Interviewer: The target is the protease inhibitor Inh from Hyphomicrobiales, possibly just one domain of it: MRTARLPSDRSPCRFLMPLIVLAVFAGAPARAEEPLSSVIADGKPWEMIVVKRKASNILVFRPDGGGTISDSLVSINPTWRAAPGGICIRPRPEEAEKCLQLTRTKAGIEASQNGKTVWVLKR

The starting binder is a nanobody, numbered sequentially rather than by an antibody scheme: QVQLVETGGGLVQAGGSLRLSCAASGSVSLLYEVGWFRQAPGKEREFVATIRWTGSSTYYADSVKGRFTISRDNGKNMVYLQMHSLKPEDTAIYYCAAEGKFGFNGSDDFEYWGQGTQVTVSS

The two are predicted to dock like this:
Amino acid sequence: MRTARLPSDRSPCRFLMPLIVLAVFAGAPARAEEPLSSVIADGKPWEMIVVKRKASNILVFRPDGGGTISDSLVSINPTWRAAPGGICIRPRPEEAEKCLQLTRTKAGIEASQNGKTVWVLKR
Amino acid sequence: QVQLVETGGGLVQAGGSLRLSCAASGSVSLLYEVGWFRQAPGKEREFVATIRWTGSSTYYADSVKGRFTISRDNGKNMVYLQMHSLKPEDTAIYYCAAEGKFGFNGSDDFEYWGQGTQVTVSS
Repeated sequence: MRTARLPSDRSPCRFLMPLIVLAVFAGAPARAEEPLSSVIADGKPWEMIVVKRKASNILVFRPDGGGTISDSLVSINPTWRAAPGGICIRPRPEEAEKCLQLTRTKAGIEASQNGKTVWVLKR
Repeated sequence: QVQLVETGGGLVQAGGSLRLSCAASGSVSLLYEVGWFRQAPGKEREFVATIRWTGSSTYYADSVKGRFTISRDNGKNMVYLQMHSLKPEDTAIYYCAAEGKFGFNGSDDFEYWGQGTQVTVSS
């Protein structure tokens, strides 16, 4: 003896997708939580402007904590780690870490120490 | 890190000459600029002269232009300040100072400093 069939189950999923109101959840603040160190360290180059002398360099930080900073004459292989509101960078293994605060602005990402901007990162 | 050691200070008669030396050691490949500052008793430290670590560009304070010459010997990681036509007002502690290429320092001052050498110009 056959049991009663369920109501349509082939079309409802498609109609529910428009009704999903997933767009209602699109504004969730989860994306506002990505740390700027992760934004910077995507393995792609940034123009790094040293504000003090208006000098342009290339910065590449990778997700694995490595990277390069270079100009036309010199390249170094710093390491980095995330820090609250910022990033800490070790220029060479024998050197002390330098920690910078990161702020997104219309000019790009600014890195500062002691309230003074030292870098602007642009793409 | 970079260490800077000054030598060559001393007592000299007005109109005389003196040559200061600054030996740089450590992570010297990262240097952008090296120079001399001075501080007389009761006065603020003032800029004297700088030279680009790579290349030959030099810069002088107006008060020493034409009398002082900054130079470098990259084979020995040395920077020199040749002082001629010395005046009593040139009496000061002279400091070697250096700035790194990539601007990790948020201060307006140079990043690395020597301990200073006394120059005394008697009348």

What is the site like?

Designer: Target strands supply hydrophobic residues such as Met48, Ile69 and Trp119, while its loops carry Val74, Ile76 and the charged Lys52, Arg53 and Asp71. The binder meets them with CDR1 and CDR3. Every structure and binding effect here is a computed prediction, not a measurement.

Interviewer: Does L30V, in CDR1, improve binding?

Designer: No, predicted binding is neither better nor worse. Leu30 rests against the target's Ile76 and Arg92, whereas the shorter valine only grazes them. The binder's Ser27 also loses its hydrogen bond to target Glu95, so these contacts seem dispensable. The starting design remains the running best.

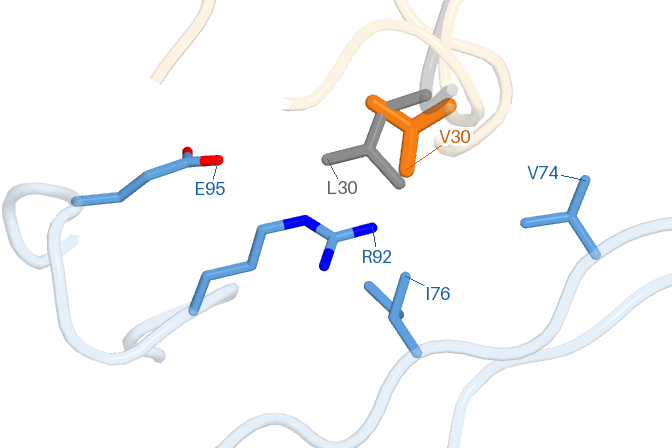
L30V near target Val74, Ile76, Arg92 and Glu95, with the old side chain gray, the new one orange and target residues blue. Throughout, dashed lines are the polar contacts of just the one model drawn; the text goes by what most predictions agree on, which may be fewer bonds.

Interviewer: Following F110Y, in CDR3, how does the binder compare with the running best?

Designer: It is predicted to bind comparably. Neither ring makes steady contact with the target, so the added hydroxyl has no apparent partner there. Phe110 stays.

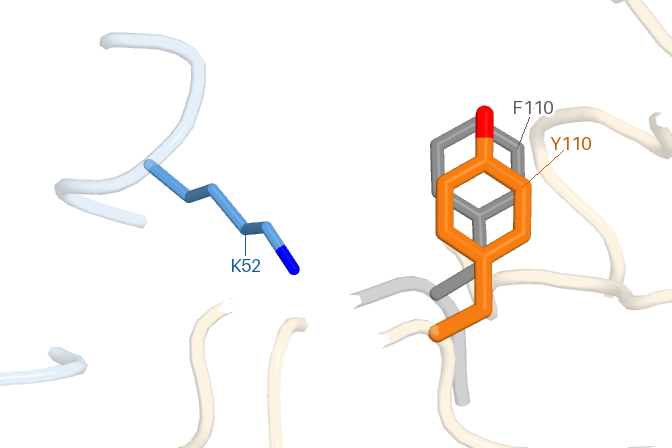
F110Y with target Lys52.

Interviewer: Characterise the outcome of N105D, also in CDR3.

Designer: Essentially unchanged binding, as modelled. Asn105 brushes the target's Lys52, Gln113 and Val118, and aspartate brushes just the latter two. Its charge finds no salt bridge, and the mutation is left behind.

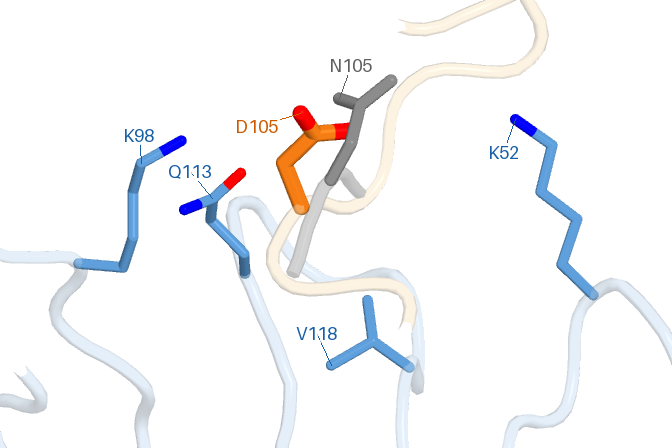
N105D with target Lys52, Lys98, Gln113 and Val118.

Interviewer: Does the CDR3 mutant F102P bind less or more avidly?

Designer: Far less avidly, by prediction, so it is dropped. Phe102 nestles among the target's Met48, Asn57, Ile69, Ser70 and Ile76, and its backbone hydrogen-bonds to Trp119. The mutant cannot be placed reliably. Proline removes the ring and the backbone NH and constrains the loop, any of which could matter.

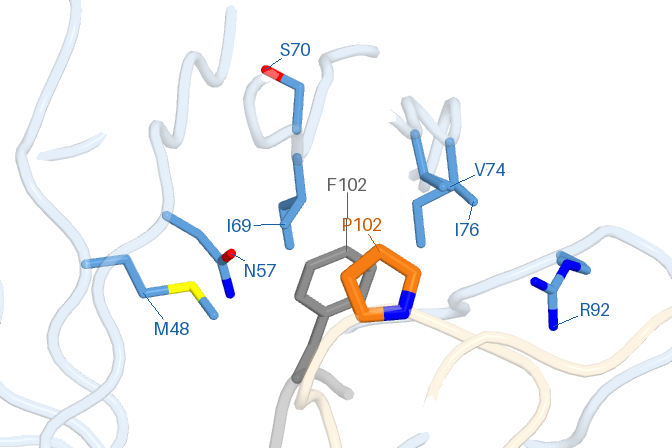
F102P with target Met48, Asn57, Ile69, Ser70, Val74, Ile76 and Arg92.

Interviewer: Does E99R, in CDR3, hurt binding?

Designer: Yes, it is predicted to hurt badly. Glu99 forms a salt bridge with the target's Lys52, while arginine instead lies against the like-charged Arg53. Backbone hydrogen bonds from binder Lys101 to target Arg53 and binder Gly106 to target Gln113 vanish too. Repulsion probably unsettles the loop. Glu99 stays.

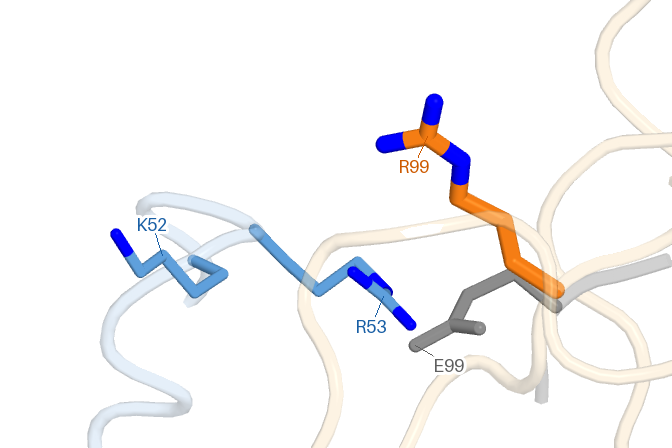
E99R with target Lys52 and Arg53.

Interviewer: Sort S29G, in CDR1: stronger binder, weaker binder or no change?

Designer: No predicted change. Ser29 hydrogen-bonds to the target's Arg92, and glycine merely skims Val74. That bond seems worth little, perhaps because water can replace it. The running best stands.

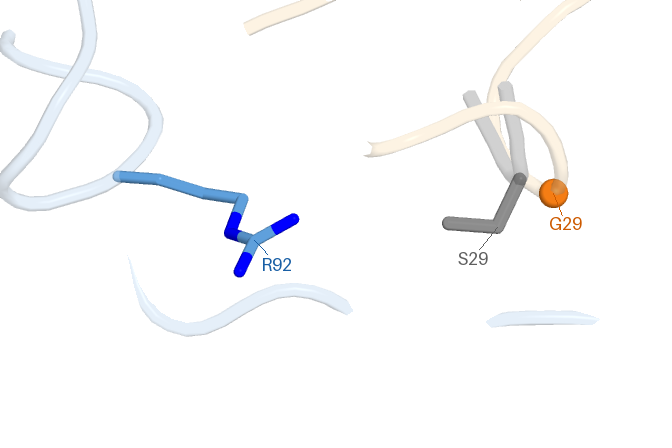
S29G with target Arg92.

Interviewer: Are K101G, S107L and D109S, together in CDR3, an improvement?

Designer: No, a large predicted regression, and none is kept. Lys101 forms a salt bridge with the target's Asp71, leans on Val74 and makes a backbone hydrogen bond with Arg53. The binder's Ser107 and Asp109 make backbone hydrogen bonds with target Lys52. The mutant has no dependable placement, and this combination alone cannot assign blame.

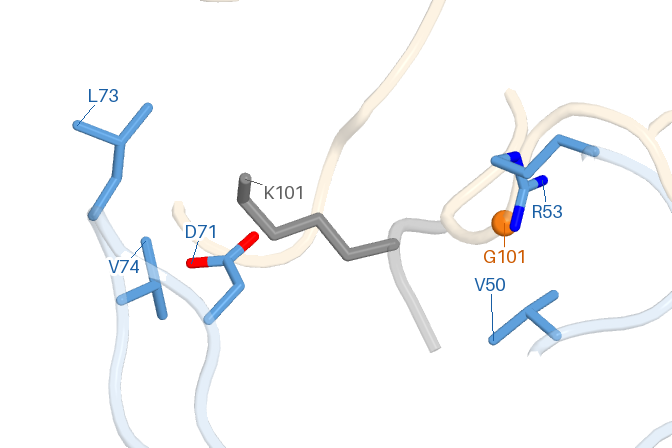
K101G, laid onto the earlier design's pose, with target Val50, Arg53, Asp71, Leu73 and Val74.

Interviewer: Following E99D, how does the binder compare?

Designer: Comparably, in the prediction. Aspartate keeps the salt bridge to target Lys52 and adds one to Arg53, though the binder's Ser27 and Ser107 lose hydrogen bonds. Taken with E99R, this suggests charge matters more here than length. Glu99 remains.

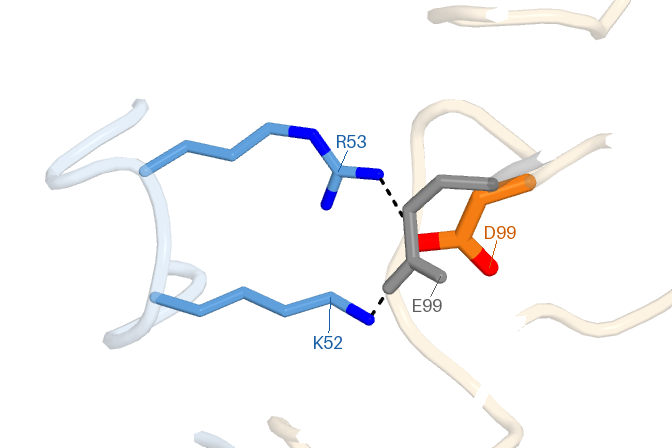
E99D with target Lys52 and Arg53.

Interviewer: Characterise the outcome of F102H.

Designer: Severely impaired predicted binding, with no trustworthy docked structure. Histidine is aromatic but smaller and more polar, which probably suits the greasy surroundings of target Met48 and Ile69 poorly. It is discarded.

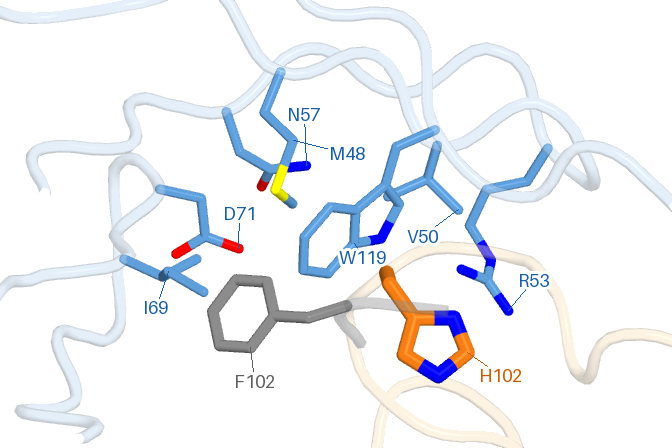
F102H, laid onto the earlier design's pose, with target Met48, Val50, Arg53, Asn57, Ile69, Asp71 and Trp119.

Interviewer: Does K101G alone bind less or more avidly?

Designer: Much less avidly, as computed, and again the binder's position is uncertain. Glycine can neither pair with target Asp71 nor cover Val74, and may loosen the loop. This mutation could account for the triple mutant's decline, though that doesn't clear the other two. Lys101 stays.

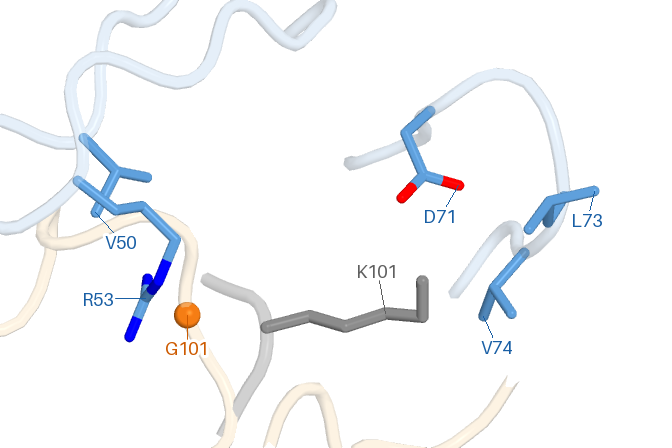
K101G alone, laid onto the earlier design's pose, with target Val50, Arg53, Asp71, Leu73 and Val74.

Interviewer: Does F102I hurt binding?

Designer: Yes, the predicted loss is large, and no convincing complex emerges. Hydrophobicity alone is apparently insufficient. Isoleucine branches next to the backbone, which may fit poorly where the flat ring sits. The starting design is still the running best.

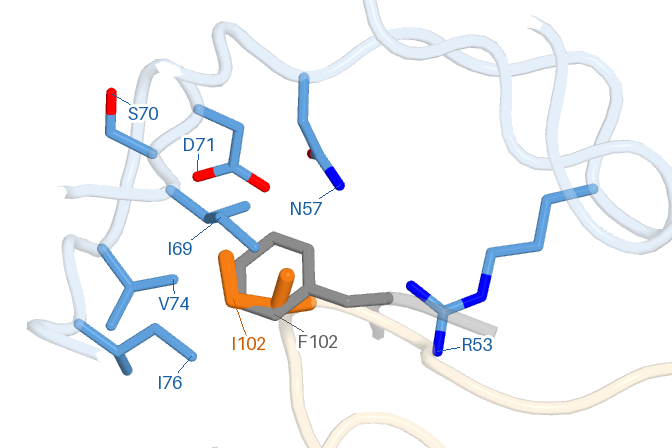
F102I with target Arg53, Asn57, Ile69, Ser70, Asp71, Val74 and Ile76.

Interviewer: Sort S29F: stronger, weaker or no change?

Designer: A stronger predicted binder, and the new running best. The hydrogen bond to target Arg92 goes, and Phe29 makes no steady contact itself. Its neighbours rearrange: Leu30 trades the target's Ile76 and Arg92 for Val74, and Leu31 settles against Val74 and Ile76. The benefit may be indirect, through better coverage of that hydrophobic patch.

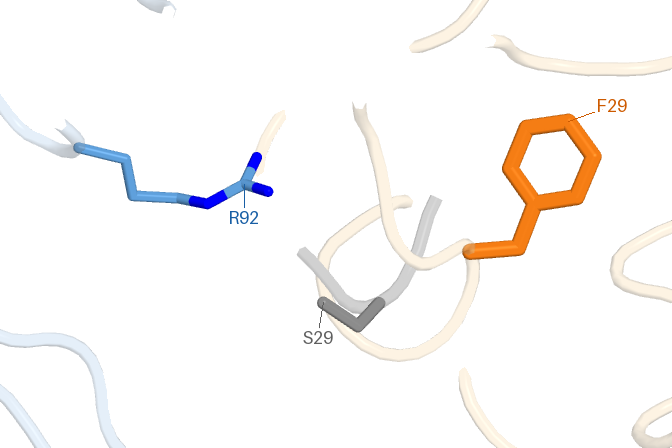
S29F with target Arg92.

Interviewer: Is adding E33W in CDR1, with N105Y and E111Q in CDR3, an improvement?

Designer: No, a steep predicted regression, without a reliable binding mode. In the running best, Glu33 pairs with the target's Arg53, Glu111 pairs with Lys98 despite lying near Glu95, and Asn105 has a backbone hydrogen bond with Lys52. Removing acids from a basic surface is a plausible cause, but no mutation is isolated. None carries forward.

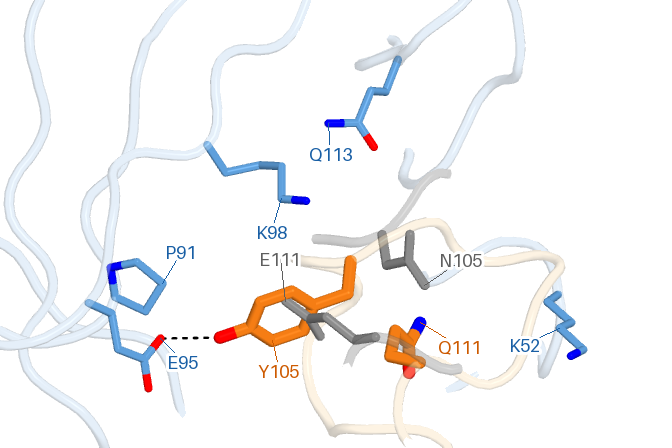
N105Y and E111Q with target Lys52, Pro91, Glu95, Lys98 and Gln113.

Interviewer: Following S27A in CDR1, with F102L and N105Y, how does the binder compare?

Designer: It is predicted to bind better, and becomes the running best. The binder shifts. Leu102 gives up the contacts around target Met48 and meets Pro91, keeping the backbone bond to Trp119. Tyr105 spreads across the target's Lys52, Gln113, Lys116 and Val118, with a backbone bond to Gln113. Ala27, like the serine, makes only glancing contact. The binder's Phe29 now reaches target Val74 and Arg92, and its Gln1 bonds to Glu95, while Leu30 and Leu31 release the hydrophobic patch. The credit belongs to the combination.

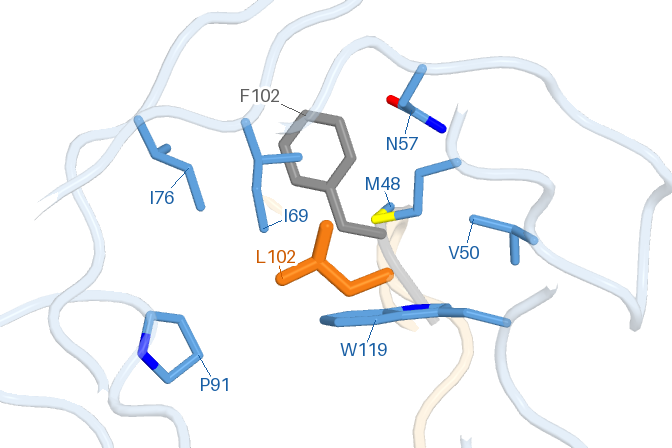
F102L with target Met48, Val50, Asn57, Ile69, Ile76, Pro91 and Trp119.

Interviewer: Characterise the outcome of the reversion L102F.

Designer: Impaired predicted binding, so Leu102 stays. The ring regains its contacts around target Met48 and Ile69, but the binder shifts again, and its Gln1 and Phe29 lose their new partners. Leucine is therefore favoured in this background, perhaps because it permits a better overall seating. Unlike isoleucine, it branches away from the backbone, although the two are compared in different backgrounds.

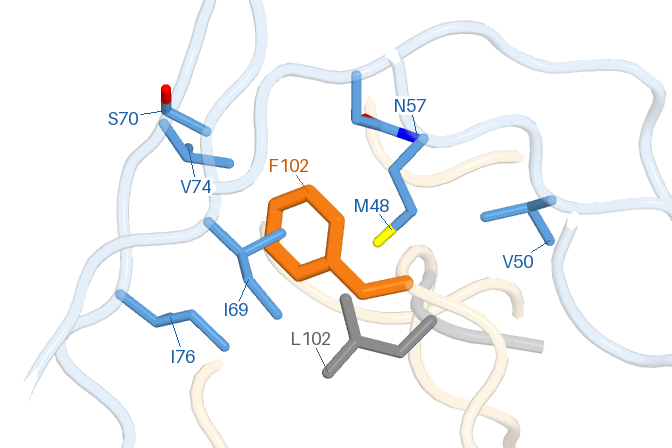
L102F with target Met48, Val50, Asn57, Ile69, Ser70, Val74 and Ile76.

Interviewer: Does K101R bind less or more avidly?

Designer: More avidly, by prediction, making it the running best. In the shifted arrangement, Lys101 retains the target's Arg53 and Val74 but lacks the Asp71 salt bridge. Arginine restores it and also lies against Leu73, probably thanks to its longer reach and broad charged tip. The binder's Leu30 gains contact with target Glu95.

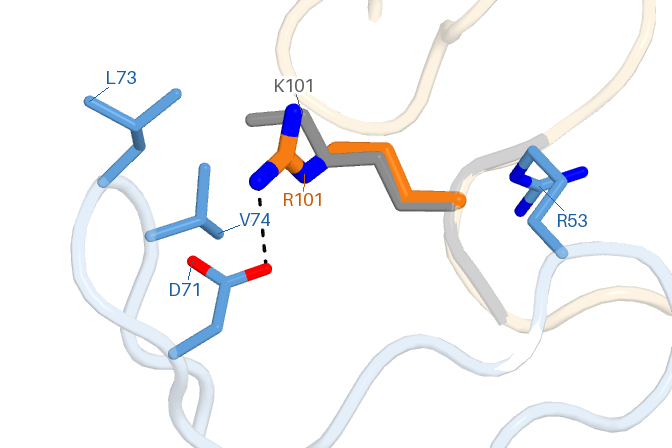
K101R with target Arg53, Asp71, Leu73 and Val74.

Interviewer: Do F29S and Y32N in CDR1, together with Y105N, hurt binding?

Designer: Yes, heavily in the prediction, and they are dropped. Ser29 swaps packing against the target's Val74, Ile76 and Arg92 for a hydrogen bond to Arg92. Asn32 keeps the tyrosine's contact with target Arg53 and adds a hydrogen bond. Asn105 only grazes the surface Tyr105 covers, losing bonds to target Gln113 and Thr117. The binder's N-terminus also loses its hydrogen bonds. Lost aromatic coverage is a likely cause, though individual shares are unknown.

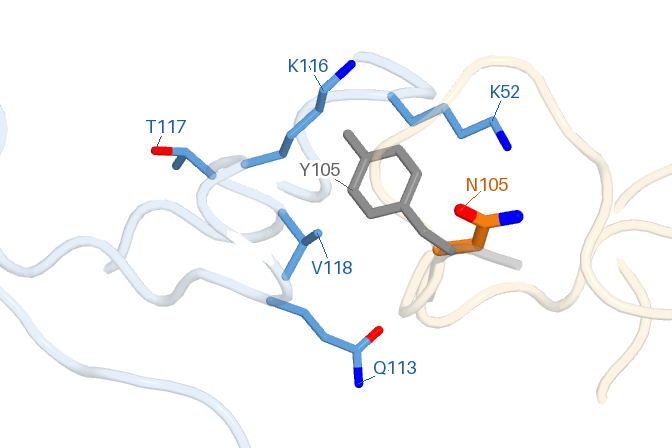
Y105N with target Lys52, Gln113, Lys116, Thr117 and Val118.

Interviewer: Which design is best overall?

Designer: The one carrying S27A, S29F, K101R, F102L and N105Y. It has a confidently modelled interface and is predicted to bind far better than the start: QVQLVETGGGLVQAGGSLRLSCAASGAVFLLYEVGWFRQAPGKEREFVATIRWTGSSTYYADSVKGRFTISRDNGKNMVYLQMHSLKPEDTAIYYCAAEGRLGFYGSDDFEYWGQGTQVTVSS

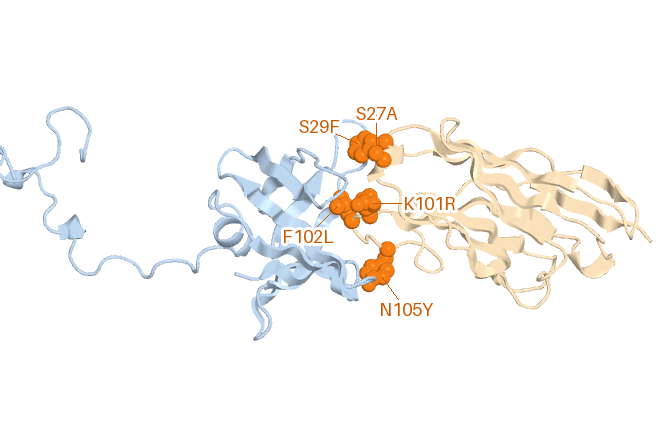
The whole final complex, with the target pale blue, the binder pale orange and side chains that differ from the start as orange spheres.

Interviewer: What does this target want from a binder?

Designer: The predictions favour an interface centred on CDR3. Binder position 101 wants a long, positive side chain, preferably arginine, to reach target Asp71 and cover Leu73 and Val74. Position 102 wants a well-fitting hydrophobe with a backbone bond to target Trp119: leucine in the final setting, with phenylalanine workable. The binder's Phe104 lies against target Lys98, Leu100, Val118 and Trp119, and its Tyr105 against Gln113 and Lys116, though neither ring's contribution is isolated.

In CDR1, phenylalanine is favoured at 29, ending up against target Val74, Ile76 and Arg92. The binder's acidic Asp109 and Glu111 pair with target Lys116 and Lys98, and its N-terminus hydrogen-bonds along Glu94 to Ala96.

The predictions argue against arginine at binder position 99, glycine at 101, and proline, histidine or isoleucine at 102, as well as trading several aromatics for small polar residues at once.